An aspartate on a helix marked the site, with the second heavy-chain CDR of an antibody Fv gathered around it. The target was a KTSC domain-containing protein from Methyloligella, possibly a single domain of it. Every structure here was a model, and every verdict on binding a prediction computed from the modeled interface.

Target: MPYVNSGSIVYVEHDAKRSTMEITFRDVGTFTFHGVSEEVYLAFLDAPSQGRFYSDHIRQNYPSTFAGSVIEPMRSVPVFAS

Starting Fv: VH: EVQLQESGPGLVKPSETLSLTCTVSGFSVRRNAISWVRQPPGKGLEWLGVMRILGKANYNSVFKSRLTISKDNSKNQVSLKLSSVTAADTAVYYCARKRPIGGPLDYWGQGTLVTVSS VL: DIVLTQSPDSLAVSLGERATINCRASESVIGDDGIALHWFQQKPGQPPKLLIYRASDRASGIPDRFSGSGSRTDFTLTISSLQAEDVAVYYCHQFNKIPSTFGGGTKVEIK

Predicted starting complex, target first:
Amino acid sequence: MPYVNSGSIVYVEHDAKRSTMEITFRDVGTFTFHGVSEEVYLAFLDAPSQGRFYSDHIRQNYPSTFAGSVIEPMRSVPVFAS
Amino acid sequence: EVQLQESGPGLVKPSETLSLTCTVSGFSVRRNAISWVRQPPGKGLEWLGVMRILGKANYNSVFKSRLTISKDNSKNQVSLKLSSVTAADTAVYYCARKRPIGGPLDYWGQGTLVTVSS
Amino acid sequence: DIVLTQSPDSLAVSLGERATINCRASESVIGDDGIALHWFQQKPGQPPKLLIYRASDRASGIPDRFSGSGSRTDFTLTISSLQAEDVAVYYCHQFNKIPSTFGGGTKVEIK
């Protein structure tokens, strides 16, 4: 799993029907996070720091896909709820 | 086809409340922040405040005691009220979509002129 | 509050020549998520139009003669070859801290 610096988030999009959230990192590419509720997505967009929110609530709590590879989270239970 | 449109009375009497509505199409105010900016005739741009995604507003402290920003997600609208107006409040008022965090105001309405005159 | 000081207040440039506009912030506009300084163009009777965001990224549809650079407190907007349609007032803008603030504007005219 590539290390991604939280200060480099340039794009975030959410698909409510699929419960997926795409995050694009500068000079890295796009990760698709699975099992992400719309409430978590809106909290992410509203957060005072996207990088800090990503590190605290997203990176280790949701499985993701990058370059066709599945990346398993260190935690399976979200620490943030709507 | 992103559009924002400001609406409200063009003439407001001193001491009364200026009230404007920003009607949005092509995106939702439930998922996007909206900022209000004004421009007195012949002068620069002045930031008023932002309606955040989760419904809390942040205000420029110069106006906070007089300024209220609110939204109605079902109508896709953000409203501005500025109380106790004076001639100094005469300006073109804009609403604009704010991109997240320190992001830009990427789409603006055409603006509406509000004149404060007796 | 972060004060943005633009220089010059007005600028006359011959067609095809370079225009350079400066914006200085009273404190850093680098937030946790990158540079929160943006540039806008405003023509008479029109709303501001986003040109450059996060100091150096061109907005969609903006010609490559517009470029931005700078760091922390000192930023520059450059028009590499001025065109007639570039006559406007240009503003820098920060959203690193509340209240968000604009520079005083720079009027660009054809010499």

Numbering is sequential along each chain. Binder residues are marked HC (heavy chain) or LC (light chain), and unmarked residues are the target's. The starting Fv was the initial reference, against which a candidate was built and judged.

The first candidate was HC R31Q/HC I53E/LC D32G. In CDR-H1, HC Arg31 had paired with Glu38 and touched Leu42. In CDR-H2, HC Ile53 had lain against Leu42, Leu45 and the helical aspartate, Asp46, while LC Asp32 in CDR-L1 had paired with Arg52. The candidate underperformed severely in silico and could not be placed reliably. Removing salt bridges while setting a carboxylate among leucines was probably costly, though the effects could not be separated.

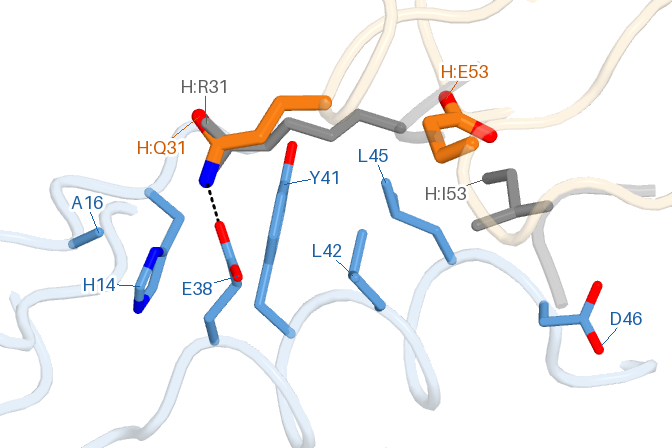
HC R31Q and HC I53E near Glu38, Leu42, Leu45 and Asp46, with old side chains gray, new ones orange and target residues blue. Throughout, dashed lines are the polar contacts of just the one model drawn; the text counts only contacts that most of the models share.

HC P100V/G102R/D106V altered CDR-H3, where HC Pro100 had only grazed Leu45 and Gln50 and the other positions had made no lasting contact. The set was predicted to stabilize the complex and became the reference. In a shifted pose, HC Val100 nestled against Val4, Leu45 and Gln50, HC Val106 met Tyr3, and HC Arg102 brushed Asn5 and Pro48. HC Arg99 also gained a hydrogen bond to Tyr41. Added nonpolar contact plausibly helped, but no mutation could be credited alone.

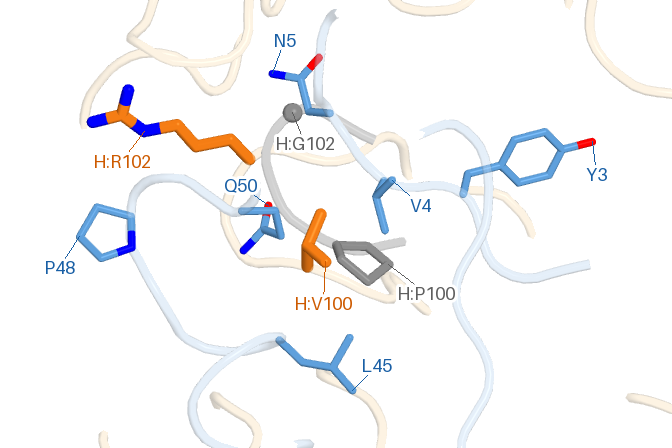
HC P100V and HC G102R with Val4, Asn5, Leu45, Pro48 and Gln50.

Next came HC R99P/LC D33S/LC D57N. HC Arg99 had touched Pro2 and Leu45 besides bonding to Tyr41, and LC Asp57 in CDR-L2 had formed a salt bridge with Arg26. LC Asp33 in CDR-L1 had hydrogen-bonded to Ser49 and the backbone of Gly7, Gln50 and Gly51. A large destabilization was predicted. HC Pro99 and LC Asn57 lost touch with the target and LC Ser33 only skimmed it, suggesting that too many polar anchors had gone at once.

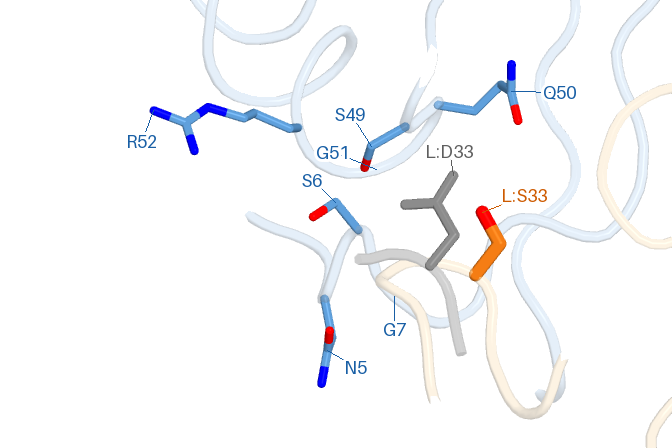
LC D33S beside Gly7, Ser49, Gln50 and Gly51.

LC R54T replaced a CDR-L2 arginine that had rested on Asn5 and Ser6, close to Arg26. It outperformed the reference in silico and was carried forward. The threonine made only faint contact with Asn5, so the gain probably came from relieving repulsion between positive charges.

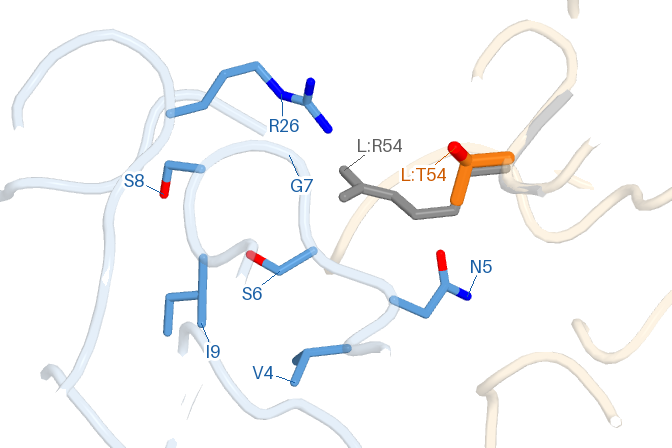
LC R54T with Asn5, Ser6 and Arg26.

HC Y107H changed a CDR-H3 tyrosine that had no persistent target contact. The prediction was essentially unchanged, and the reference stood. The histidine was equally disengaged, which likely explained the indifference.

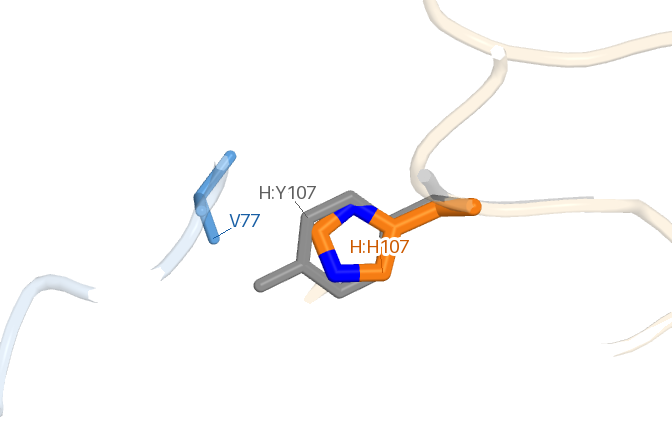
HC Y107H and Val77, with the old binder superposed on the new pose.

LC D33L exchanged the aspartate for a hydrocarbon of similar size. In the reference, it had hydrogen-bonded to Ser49 and the backbone of Ser6, Gly7, Gln50 and Gly51. This mutation alone was predicted to destabilize the complex greatly. The pose moved, and the leucine leaned on Ile9 and Gln50 with none of those bonds. Backbone NH groups in loops are good partners for a carboxylate, and nonpolar contact apparently could not substitute.

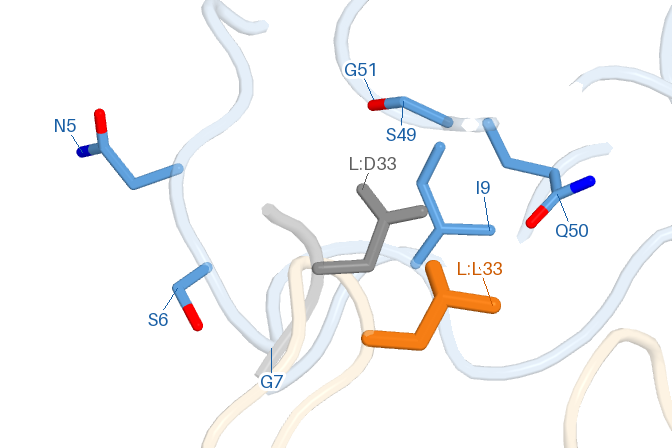
LC D33L among Ser6, Gly7, Ile9, Ser49, Gln50 and Gly51.

In LC S60I, the residue replaced was a CDR-L2 serine whose backbone had bonded to Tyr3. The candidate performed about level with the reference in silico and was not kept. The isoleucine touched Val77, and CDR-H3 traded Pro2, Val4 and Asn5 for Val79 and Phe80. Gains at the target's C-terminal end seemingly offset losses at its N-terminus.

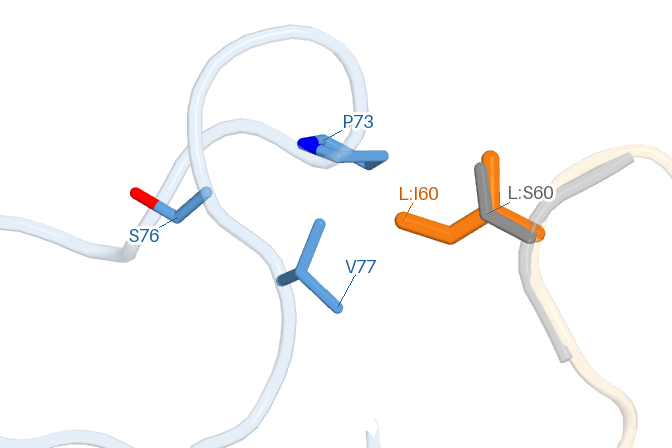
LC S60I near Pro73, Ser76 and Val77, with the old binder superposed on the new pose.

HC R31Y/HC R99F/LC D33G replaced the residues that had bonded to Glu38, Tyr41 and the Ser49 loop, respectively. It underperformed by a wide margin in silico, and modeling settled on no dependable pose. Neither aromatic ring could supply an arginine's charge, although losing LC Asp33 might have been enough by itself.

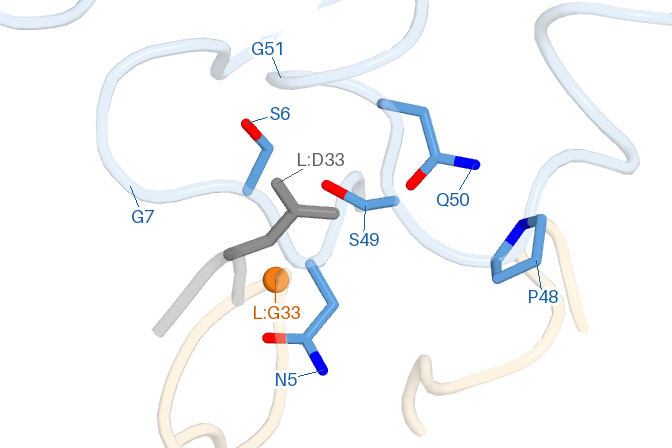
LC D33G with Ser6, Gly7, Ser49, Gln50 and Gly51.

HC V106R/LC D33Y/LC Y53H combined another substitution of that aspartate with changes to HC Val106 and the framework residue LC Tyr53, both of which had touched Tyr3. The predicted complex was much less stable. HC Arg106 and LC His53 made no sustained contact. LC Tyr33 still bonded to the Gln50 and Gly51 backbone but not to Ser49, so the loss probably reflected both an incomplete polar network and the release of Tyr3.

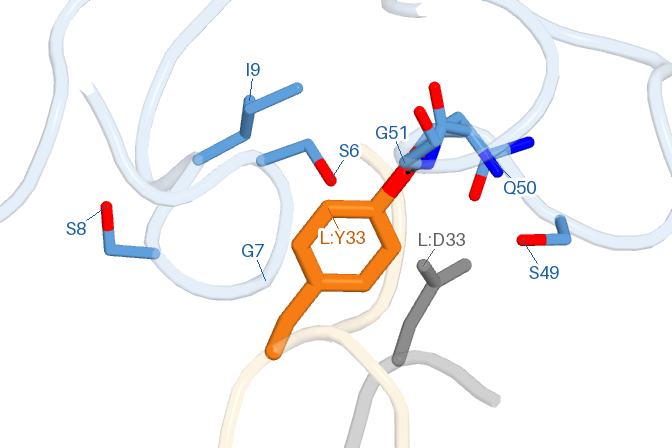
LC D33Y against Gly7, Ile9, Gln50 and Gly51, with Ser49 nearby.

HC P104N removed a CDR-H3 proline that had also lain against Tyr3. It underperformed in silico. The asparagine found no regular partner, and in the altered pose HC Arg99 lost Tyr41 while HC Arg102 approached the like charge of Arg26. The proline's ring may have both provided contact and held the loop in shape.

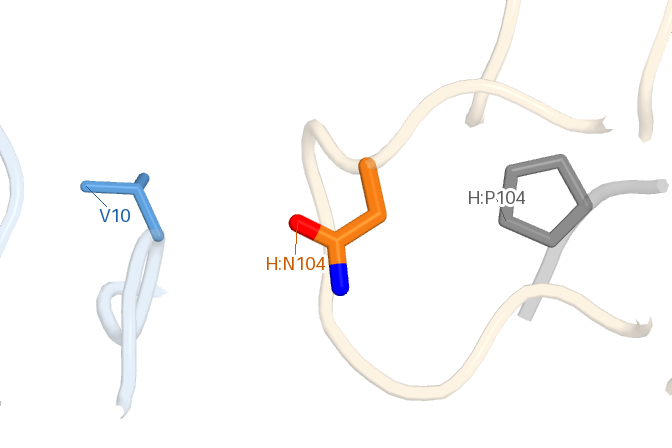
HC P104N and Val10, with the old binder superposed on the new pose.

The candidate HC L54F/LC D32Y/LC D33S changed a CDR-H2 leucine resting on Asp46, along with the aspartates that had engaged Arg52 and the Ser49 loop. Strong destabilization was predicted, and the binder's position was left uncertain. Stripping these carboxylates from CDR-L1 was a likely cause, leaving the phenylalanine's effect unknown.

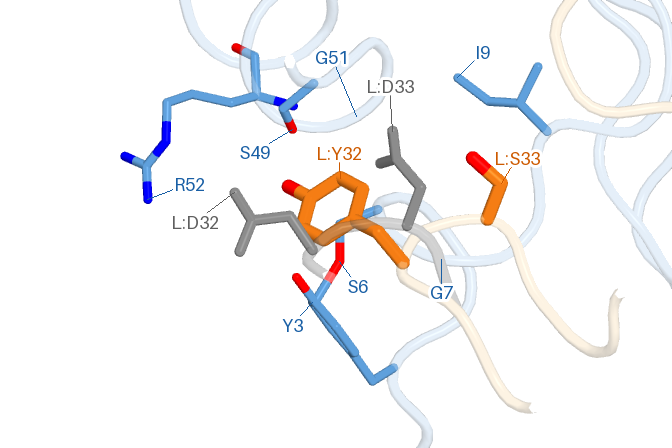
LC D33S and LC D32Y near Ser6, Gly7, Ser49, Gly51 and Arg52.

HC V100Y/HC I101Y/LC D32H introduced rings at each position. HC Val100 had contacted Val4, Leu45 and Gln50, HC Ile101 had brushed the stretch from Leu45 to Pro48, and LC Asp32 had paired with Arg52. In silico, the candidate underperformed. HC Tyr100 reached Phe80 in place of Val4, and HC Tyr101 met Ala47 and Pro48 and formed a backbone bond with Leu45. LC His32 merely touched Ser49. The new contacts apparently did not repay the lost salt bridge and N-terminal contacts.

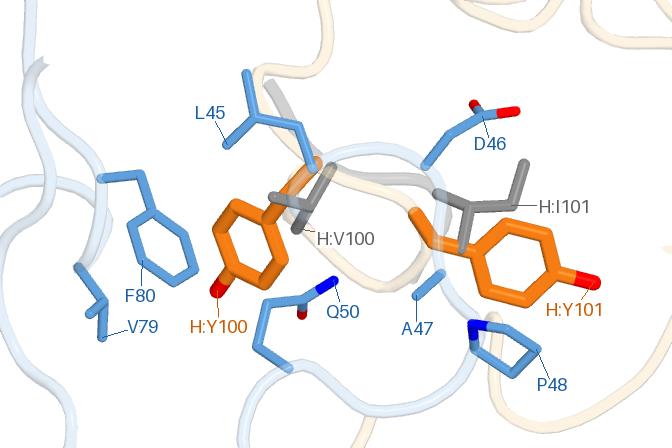
HC V100Y and HC I101Y with Leu45, Ala47, Pro48, Gln50 and Phe80, the old binder superposed on the new pose.

HC G103E/HC V106I/LC D33E enlarged a CDR-H3 glycine that had grazed Asn5, the valine on Tyr3 and the aspartate at the Ser49 loop. These mutations were predicted to destabilize the complex, though less than the earlier candidates lacking LC Asp33. Neither new HC residue engaged the target. LC Glu33 retained the bonds to Ser49, Gln50 and Gly51 but lost those to Ser6 and Gly7, so keeping a carboxylate may have limited the damage.

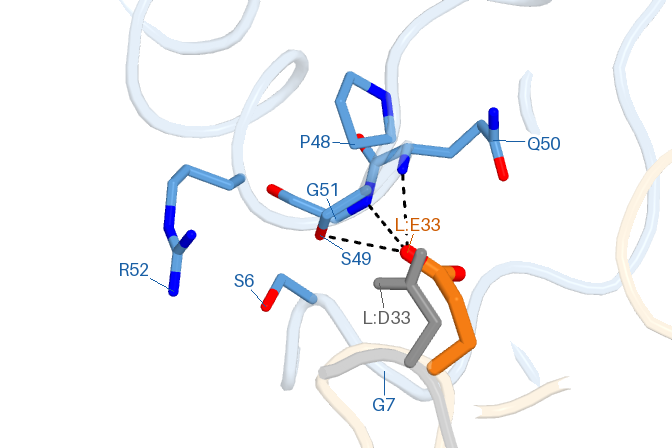
LC D33E with Ser6, Gly7, Ser49, Gln50 and Gly51.

HC R31L altered only the arginine that had paired with Glu38 and touched Leu42. The candidate fell short of the reference in silico. Leucine preserved the Leu42 contact but not the salt bridge, implying that the charge mattered even with neighboring HC Arg30 available to pair with Glu38.

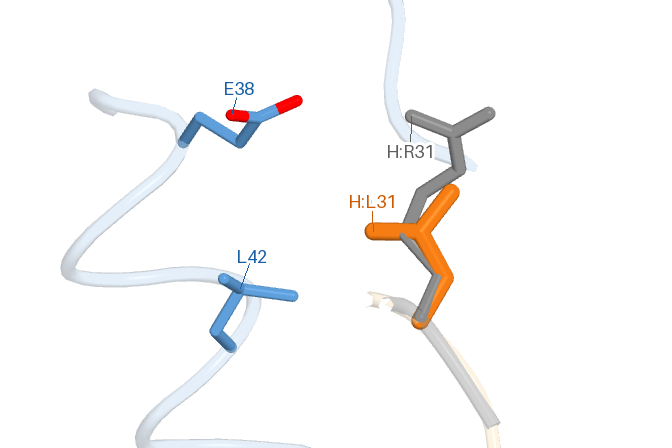
HC R31L beside Glu38 and Leu42, with the old binder superposed on the new pose.

HC A33M lengthened a CDR-H1 alanine that had not reached the target. It was predicted to stabilize the complex and became the reference. The methionine settled against Asp46, as did HC Ile53, while the HC Leu54 backbone bonded to that residue. As the pose shifted, CDR-H3 released Pro2, Val4 and Asn5, and HC Arg97 bonded to the Ser82 backbone. Closer enclosure of Asp46 was a plausible source of the gain.

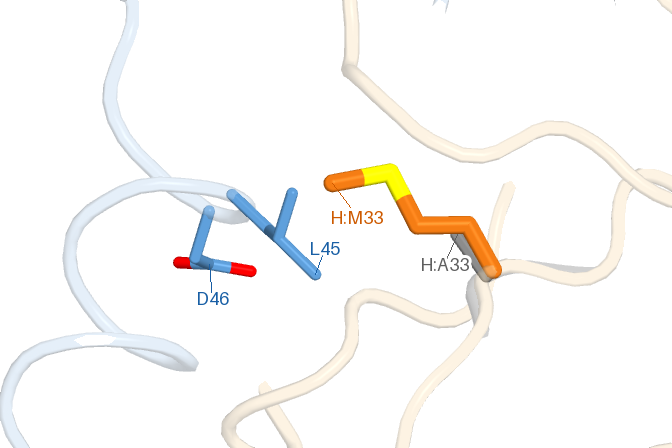
HC A33M near Leu45 and Asp46, with the old binder superposed on the new pose.

HC V100E placed a charge where valine had sat against Leu45, Gln50 and Phe80. It underperformed drastically in silico. The glutamate touched Val4 and Gln50 and bonded to the Asn5 backbone, but gave up Leu45 and Phe80, and CDR-H3 lost contacts with Val79, Ala81 and Ser82. A carboxylate was probably ill suited to this largely nonpolar patch.

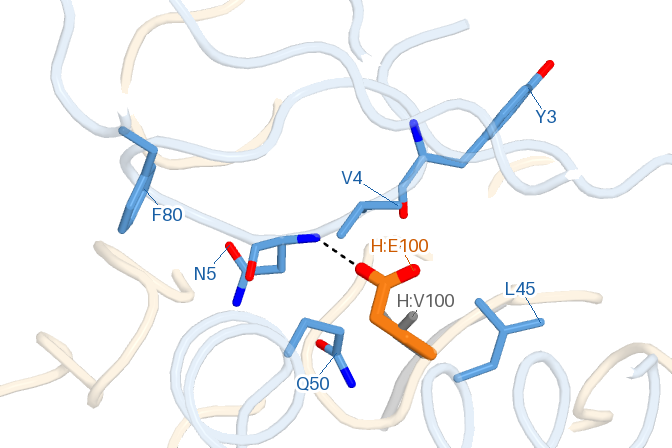
HC V100E among Val4, Asn5, Leu45, Gln50 and Phe80.

The best design therefore carried HC A33M/P100V/G102R/D106V and LC R54T. It far outperformed the starting Fv in silico, with a confidently modeled interface.

Final Fv: VH: EVQLQESGPGLVKPSETLSLTCTVSGFSVRRNMISWVRQPPGKGLEWLGVMRILGKANYNSVFKSRLTISKDNSKNQVSLKLSSVTAADTAVYYCARKRVIRGPLVYWGQGTLVTVSS VL: DIVLTQSPDSLAVSLGERATINCRASESVIGDDGIALHWFQQKPGQPPKLLIYTASDRASGIPDRFSGSGSRTDFTLTISSLQAEDVAVYYCHQFNKIPSTFGGGTKVEIK

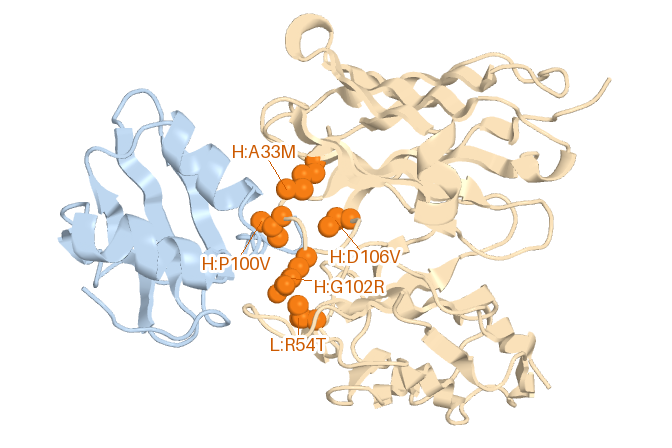
The final complex, with the target pale blue, the binder pale orange and side chains differing from the start shown as orange spheres.

The predictions favored a binder with complementary charges around a nonpolar center. HC Arg30 and HC Arg31 answered Glu38. HC Arg52 paired with Asp46, enclosed by the nonpolar HC Met33, HC Ile53 and HC Leu54. LC Asp32 and LC Asp57 answered Arg52 and Arg26, and LC Asp33 supplied a short carboxylate for the Ser49–Gly51 loop; every candidate that replaced it fared worse. In CDR-H3, the models favored a compact hydrophobic residue at HC 100 and proline at HC 104, while HC Arg99 bonded to Tyr41. Contacts with the target's termini varied between poses and were a less certain guide. The predictions argued against a positive charge at LC 54 near Arg26, a carboxylate at HC 100, and trading the polar anchors at HC 31 or LC 33 for hydrophobic contact.